A tryptophan, set in a helix and offering a broad aromatic face, is the most distinctive residue of this site on the Peptidase M15A C-terminal domain-containing protein from Pseudomonadota. Around it lie the target's N-terminal loop and a helical stretch rich in polar side chains. The binder is a nanobody (VHH), and both chains are numbered sequentially, without an antibody numbering scheme. Nothing here is measured: the structures are computed, and each change in binding is a prediction model's estimate for that variant's interface.

Target sequence (possibly one domain of the protein): MIDPQITPNFHLKEWKTHDGTGVPWDLIENVTKCAHNLQVLRNEIGKPITIISGFRNLTYNTKIGSKPTSQHVKGTAADIKVRGMSPKDVANAIEDLINDGKMDQGGVGVYSSFTHYDCRGKKARWRG

Starting nanobody: QVQLVESGGGSVQAGGSLRLSCAASGVFTGTHNMGWFRQAPGKQREFVAAIFPLGDSTYYADSVKGRFTITRDNAKNTMYLQMDSLKPEDTAVYYCNALDIGVPVHIENYWGQGTQVTVSS

The predicted pose of the binder on its target:
Amino acid sequence: MIDPQITPNFHLKEWKTHDGTGVPWDLIENVTKCAHNLQVLRNEIGKPITIISGFRNLTYNTKIGSKPTSQHVKGTAADIKVRGMSPKDVANAIEDLINDGKMDQGGVGVYSSFTHYDCRGKKARWRG
Amino acid sequence: QVQLVESGGGSVQAGGSLRLSCAASGVFTGTHNMGWFRQAPGKQREFVAAIFPLGDSTYYADSVKGRFTITRDNAKNTMYLQMDSLKPEDTAVYYCNALDIGVPVHIENYWGQGTQVTVSS
């Protein structure tokens, strides 16, 4: 299977739904946008970013109890970890980059073990 | 602003070949993905093929894999779709698409006007 490299540090397969299904072609634009935003973050922090959840197809998303309007269903979101940084530290780095105009505005959620980012265009902030 | 112009469409018998071109005019602000989509009458637009800027990585819909080849000539700012072993179900209007990723991140999505491909049995 060909695994398109989207940015220097991110490949399309990293957004694959955990049930094994790939990103649908309709959503390649959204995943590309998300990946490029995360590349900006990667360049700033100088540390590898692990994507623990990217695109979620609607069936899988429903199975895990998430809303059908989730940005993961749209391909605009990623839940991420960075070794050596707390989820809050990752979120703060994202916030600084958004405020500096270097990353697209969107959702930033802080969870106990990961940070959620999406590039929905509208500010949303939460703790999970 | 970027404008995309497709060419190379036409009519061909099943088993034949066509080569589509997509010329971009204007200046992309950064790196850009390019791709082809198609729409048959009464159907939703569907993805055909894409080429990514890093490494010229390519990706194809299952229905065209092994028959179509997407390529890119950066010097001419032109993308191509070589379509071999054409089937009647490939009949559609084919659209060129470019996703321009600026610095800082700005995403602009460009579409061409479309070119008709008709494959007769």

The starting design, for which the model finds no reliable binding pose, is the first running best.

Round 1 makes Ile101Val/Val105Ile in CDR3, and the modelled interaction gets stronger. The nanobody now settles on the target, with Val101 against the target's His36 and Ile105 against His36 and Asn37. Both side chains stay branched and hydrophobic, one losing a carbon and the other gaining one, which may fit them better to the histidine ring. Neither can be credited alone, and the pair is carried forward.

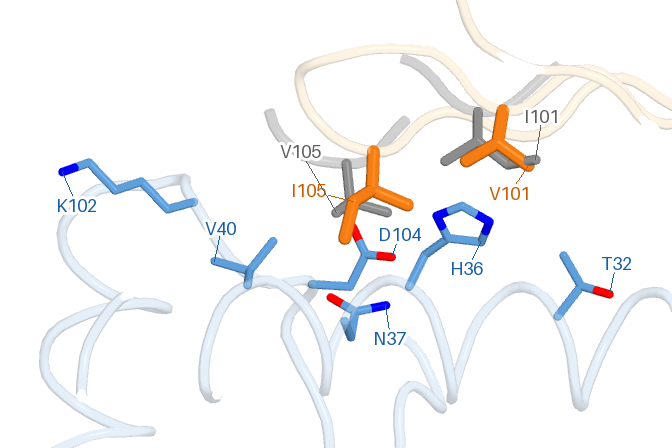
Val105Ile and Ile101Val near the target's His36, Asn37 and Val40, with old side chains in gray, new ones in orange and target residues in blue. The close-ups each come from a single predicted structure, whose polar contacts are dashed; some don't hold up in repeat predictions, and the text doesn't count them.

Round 2 tries Leu99Asn in CDR3, which is predicted to be very harmful. Leu99 rests against the target's Glu29, whereas the asparagine variant has no dependable pose. A glutamate has a nonpolar stem beneath its charged tip, and leucine probably covers it better than a small polar amide can. Leu99 stays.

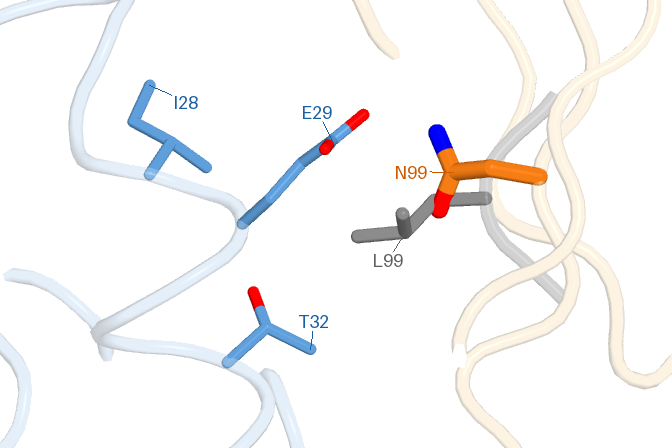
Leu99Asn beside the target's Ile28, Glu29 and Thr32.

In round 3, His32Val/Pro104Arg strengthens the modelled interaction. The binder's position 32, in CDR1, makes no consistent contact before or after. In CDR3, Pro104 has none either, but Arg104 grazes the target's Asp104, and the binder's Ile105 gains contact with the target's Lys33. A positive charge near the aspartate could help, as could freeing the loop from a proline, but the two substitutions are not tested apart. Both join the running best.

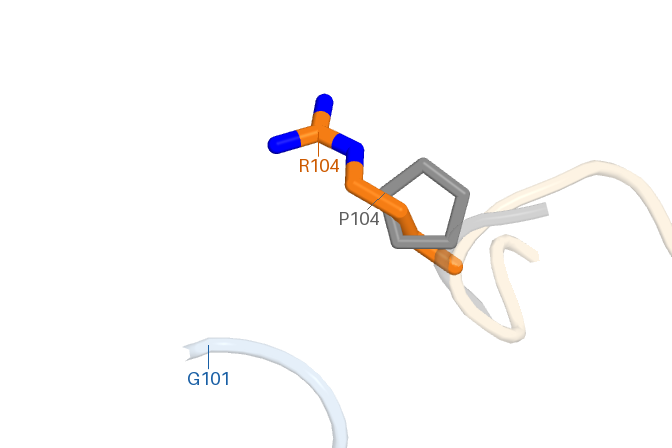
Pro104Arg in the binder, near the target's Gly101.

With Tyr59Asn in CDR2, round 4 makes the modelled interaction much weaker. Tyr59 lies along the target's Ile2, Asp3 and Pro4 and hydrogen-bonds to the Asp3 backbone. With asparagine, the model can no longer place the nanobody reliably. Aromatic rings pack well on proline, and asparagine likely lacks the reach and surface to stand in. The tyrosine is kept.

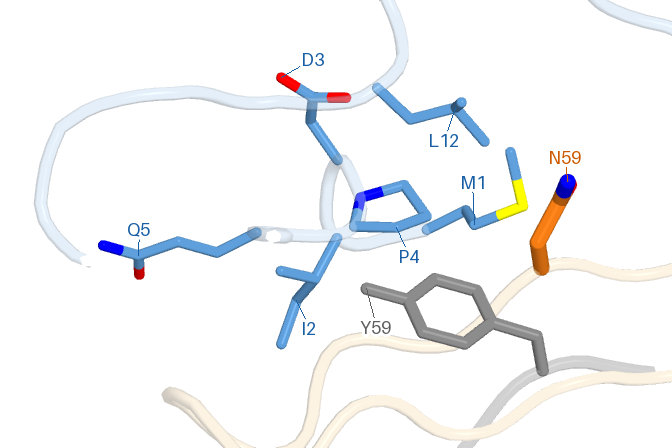
Tyr59Asn next to the target's Ile2, Asp3 and Pro4.

Round 5 brings Asn109Ser in CDR3, predicted to be harmful. Asn109 both touches the target's Glu29 and forms a hydrogen bond with it, while serine only brushes it. Serine can donate a hydrogen bond too, but it appears too short to do so here. The running best is unchanged.

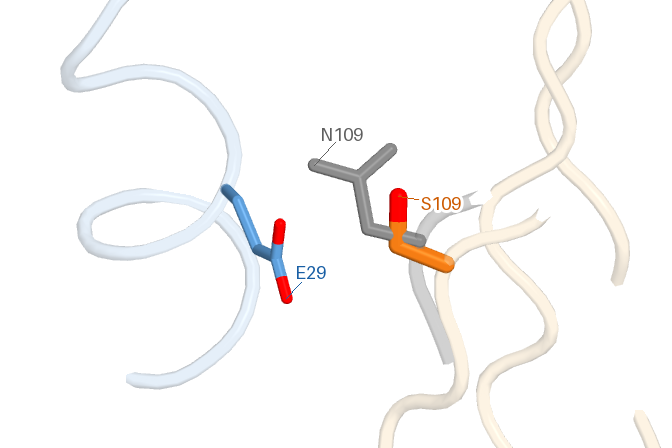
Asn109Ser facing the target's Glu29.

Round 6 combines Tyr59Trp/Asn109Arg, and the modelled interaction weakens sharply. No trustworthy pose remains, so Tyr59's contacts with the target's N-terminal loop and Asn109's bond to the target's Glu29 have no visible replacements. A larger ring and a charge complementary to glutamate both sound reasonable, but either could be too bulky for its place. Which does the damage is unresolved, and both are dropped.

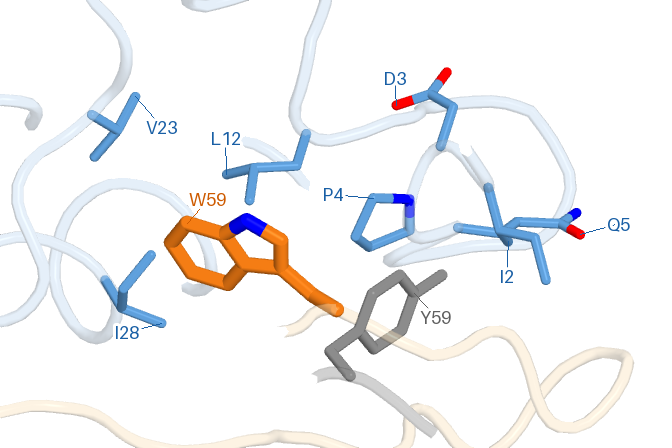
Tyr59Trp among the target's Ile2, Asp3, Pro4 and Leu12.

Round 7 introduces Leu54Ile/Val103Pro, a pair predicted to be helpful. In CDR2, Leu54 contacts the target's Gln5 and Thr7, and Ile54 adds Pro8, so moving the side chain's branch may spread it better along this loop. Position 103 in CDR3 has no regular contact as either residue, though proline could alter the loop's shape. Indeed, the binder's Ile105 leaves the target's Lys33, and its Ile107 leaves the target's Thr32. The credit cannot be divided, and both substitutions are carried forward.

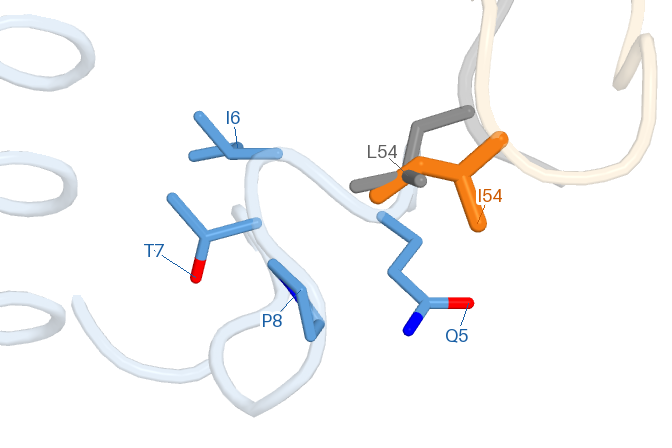
Leu54Ile along the target's Gln5, Ile6, Thr7 and Pro8.

For Ile54Asn/Arg104Tyr, in round 8, the modelled interaction is far weaker and the pose becomes uncertain. The variant gives up Ile54's hydrophobic cover over the target's Gln5, Thr7 and Pro8, along with Arg104's light touch on the target's Gly101 and Asp104. The first is the more substantial contact and so the likelier cause, but this round alone cannot show that. Neither substitution is kept.

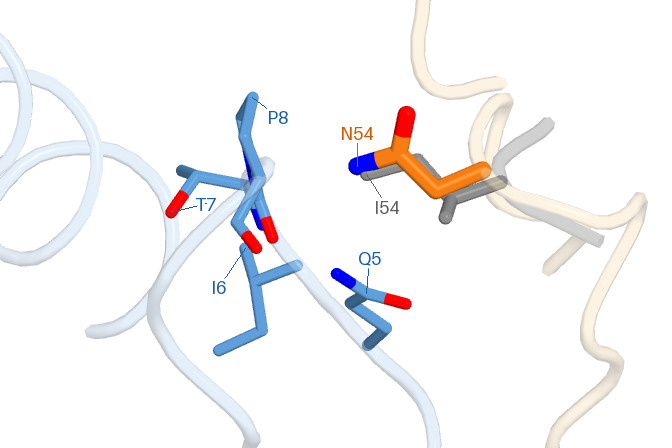
Ile54Asn beside the target's loop from Gln5 to Pro8.

Round 9 tests Ile54Asn/Val101Tyr, which is predicted to be severely harmful. Again the nanobody has no settled position. Besides the loss of isoleucine from CDR2, a large ring replaces the compact valine that sits on the target's His36, and it might crowd that spot. Since Asn54 is present too, little can be concluded about Tyr101. The running best stands.

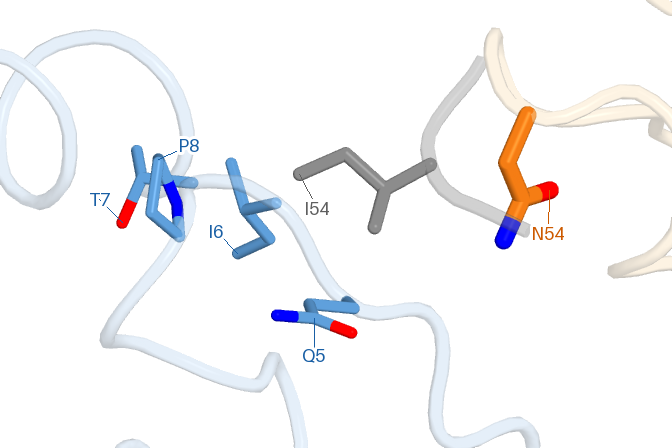
Ile54Asn, with the variant laid onto the earlier design's pose, near the target's Gln5, Thr7 and Pro8.

In round 10, Ile54Val/Arg104Tyr weakens the modelled interaction. Val54 still meets the target's Gln5 and Thr7 but falls short of Pro8, while Tyr104 skims the target's Gly101 and Asp104 much as arginine does. This variant differs from that of round 8 only at position 54, and it keeps its pose and loses less. Valine is therefore predicted to serve better than asparagine, probably because it is hydrophobic. Ile54 and Arg104 remain in place.

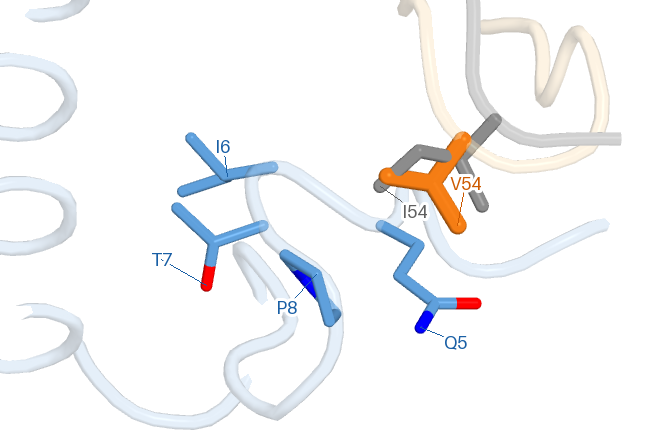
Ile54Val alongside the target's Gln5, Thr7 and Pro8.

Round 11 pairs Ile54Asn/Leu99Asn, and the modelled interaction gets much weaker. The model cannot confidently dock the variant, which lacks both Ile54's hold on the target's N-terminal loop and Leu99's on the target's Glu29 and Thr32. Leu99Asn alone has this effect in round 2, so the result adds little about position 54. Both substitutions are discarded.

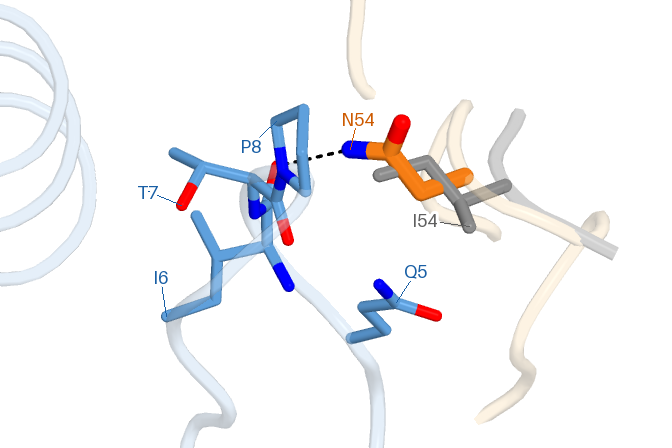
Ile54Asn opposite the target's Gln5, Ile6, Thr7 and Pro8.

Tyr59His/Leu99His, in round 12, is predicted to do great harm. A pose survives, but His59 keeps only the target's Pro4 where tyrosine also reaches Ile2, and His99 keeps the target's Glu29 while losing Thr32. That threonine instead gains a hydrogen bond from the binder's Asn33 and a contact from its Ile107, which evidently do not compensate. Histidine seems too polar or too differently shaped for at least one of the two positions. The running best does not change.

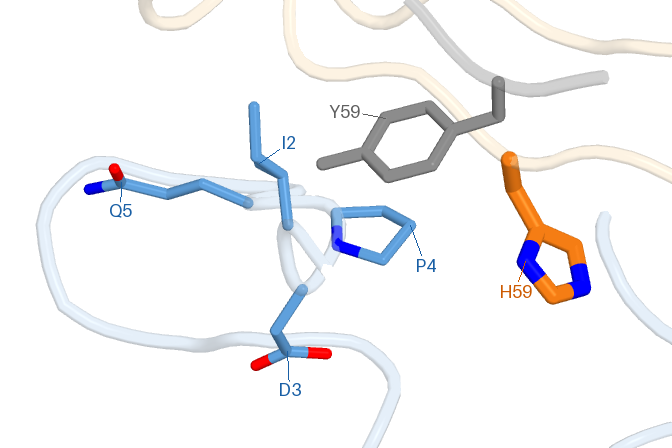
Tyr59His near the target's Ile2, Asp3, Pro4 and Gln5.

Round 13 makes Ile54Ser/Val101Gln, and the modelled interaction becomes far weaker. Polar side chains replace the hydrophobic ones that lie on the target's N-terminal loop and on its His36, and no convincing pose emerges. Serine and glutamine are costlier to take out of water, which could explain the loss, although their shares are unknown. Neither is adopted.

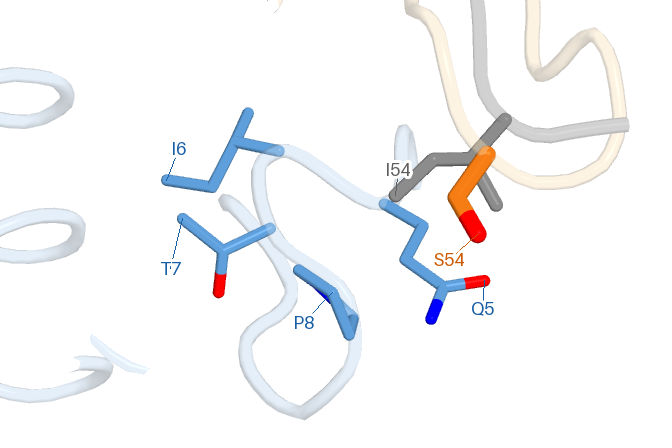
Ile54Ser by the target's Gln5, Thr7 and Pro8.

Round 14 tries Asn33Ile in CDR1, and it is predicted to be helpful. Old and new side chains alike make only marginal contact with the target's Thr32, and the binder's Phe37 loses its contact with the target's Trp25. The gain belongs to this single substitution, but the contacts do not explain it. Ile33 enters the running best.

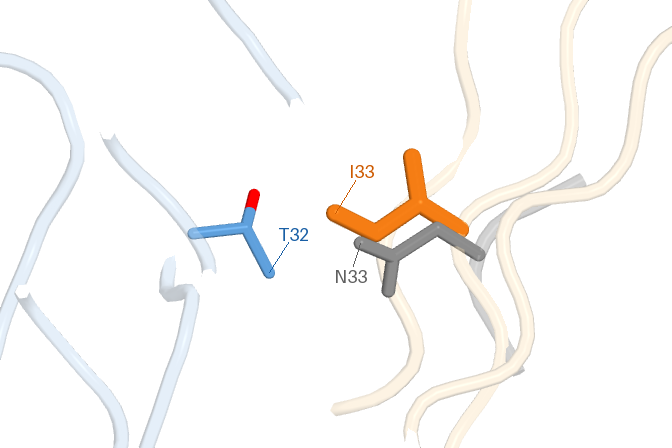
Asn33Ile in the binder, near the target's Thr32.

Under Phe28Thr/Tyr59Met, round 15 leaves the modelled interaction much weaker. Position 28 in CDR1 has no lasting target contact in either form. Tyr59 now lies against the target's Pro4 and Trp25, whereas Met59 keeps Trp25 and trades Pro4 for Ile28. Elsewhere, the binder's Phe52 comes off Trp25 and its Leu99 off the target's Thr32, while its Phe37 reaches Trp25 and its Ser57 reaches Pro4. A flexible methionine may let the interface slip where a flat ring holds it, though Thr28 could also act indirectly. The pair is set aside.

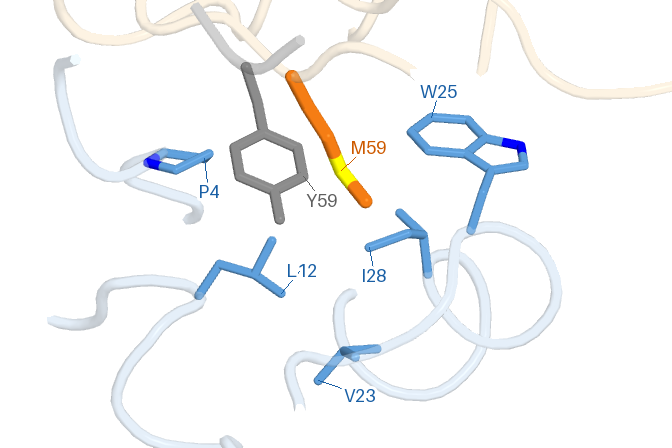
Tyr59Met among the target's Pro4, Trp25 and Ile28.

Round 16 makes Ile54Tyr/Thr58Phe in CDR2, which is predicted to be harmless, with about the same modelled interaction. Tyr54 covers the target's Gln5, Thr7 and Pro8 and adds Ile6. Phe58 only grazes the target's Ile2 and Pro4, as threonine does, and the binder's Ser57 picks up Pro4. Position 54 thus seems to have room for a ring, but the added contacts bring no net gain in this pairing. The running best is retained.

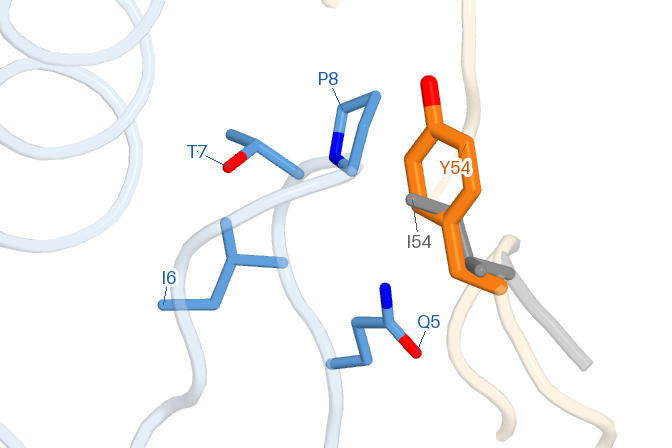
Ile54Tyr over the target's Gln5, Ile6, Thr7 and Pro8.

The best design overall is that of round 14, carrying His32Val/Asn33Ile/Leu54Ile/Ile101Val/Val103Pro/Pro104Arg/Val105Ile. Its modelled interaction is far stronger than the starting design's, and its predicted interface is of moderate confidence.

Final nanobody: QVQLVESGGGSVQAGGSLRLSCAASGVFTGTVIMGWFRQAPGKQREFVAAIFPIGDSTYYADSVKGRFTITRDNAKNTMYLQMDSLKPEDTAVYYCNALDVGPRIHIENYWGQGTQVTVSS

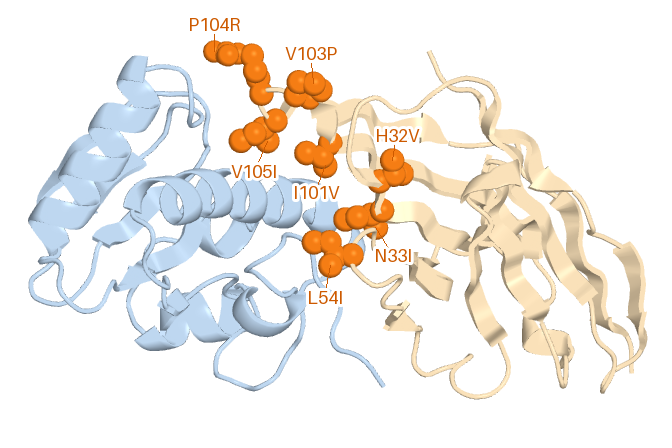
The whole final complex, with the target in pale blue, the binder in pale orange and the side chains that differ from the start as orange spheres.

The predictions favor a binder that covers the target's Trp25 and N-terminal loop with aromatic and hydrophobic side chains. The binder's Phe47, Ala50, Phe52 and Tyr59 gather on the tryptophan, with Phe52 also on the target's Pro4 and Ile6, and Tyr59 on Pro4. Of these four, only position 59 is varied, and tyrosine is preferred there: asparagine alone is very harmful in the model, and variants with histidine, methionine or tryptophan also fare badly. The binder's position 54 appears to need enough nonpolar surface to span the target's Gln5, Thr7 and Pro8, as isoleucine or tyrosine provides. The binder's Ser57 adds a hydrogen bond to the Gln5 backbone, and its Lys65 touches the target's Met1.

Along the target's helix, the model favors aliphatic CDR3 residues, even against polar partners: Leu99 on Glu29 and Thr32, Val101 on His36, Ile105 on His36 and Asn37, and Ile107 on Glu29 and Lys33. The binder's Asn109 supplies a hydrogen bond to Glu29 that serine does not, and its Arg104 bonds to the backbone of the target's Gly101. Isoleucine is preferred to asparagine at binder position 33, for reasons that remain unclear. The choices to avoid, by these predictions, are small polar side chains at binder positions 54, 59 and 99, and a shorter side chain at 109.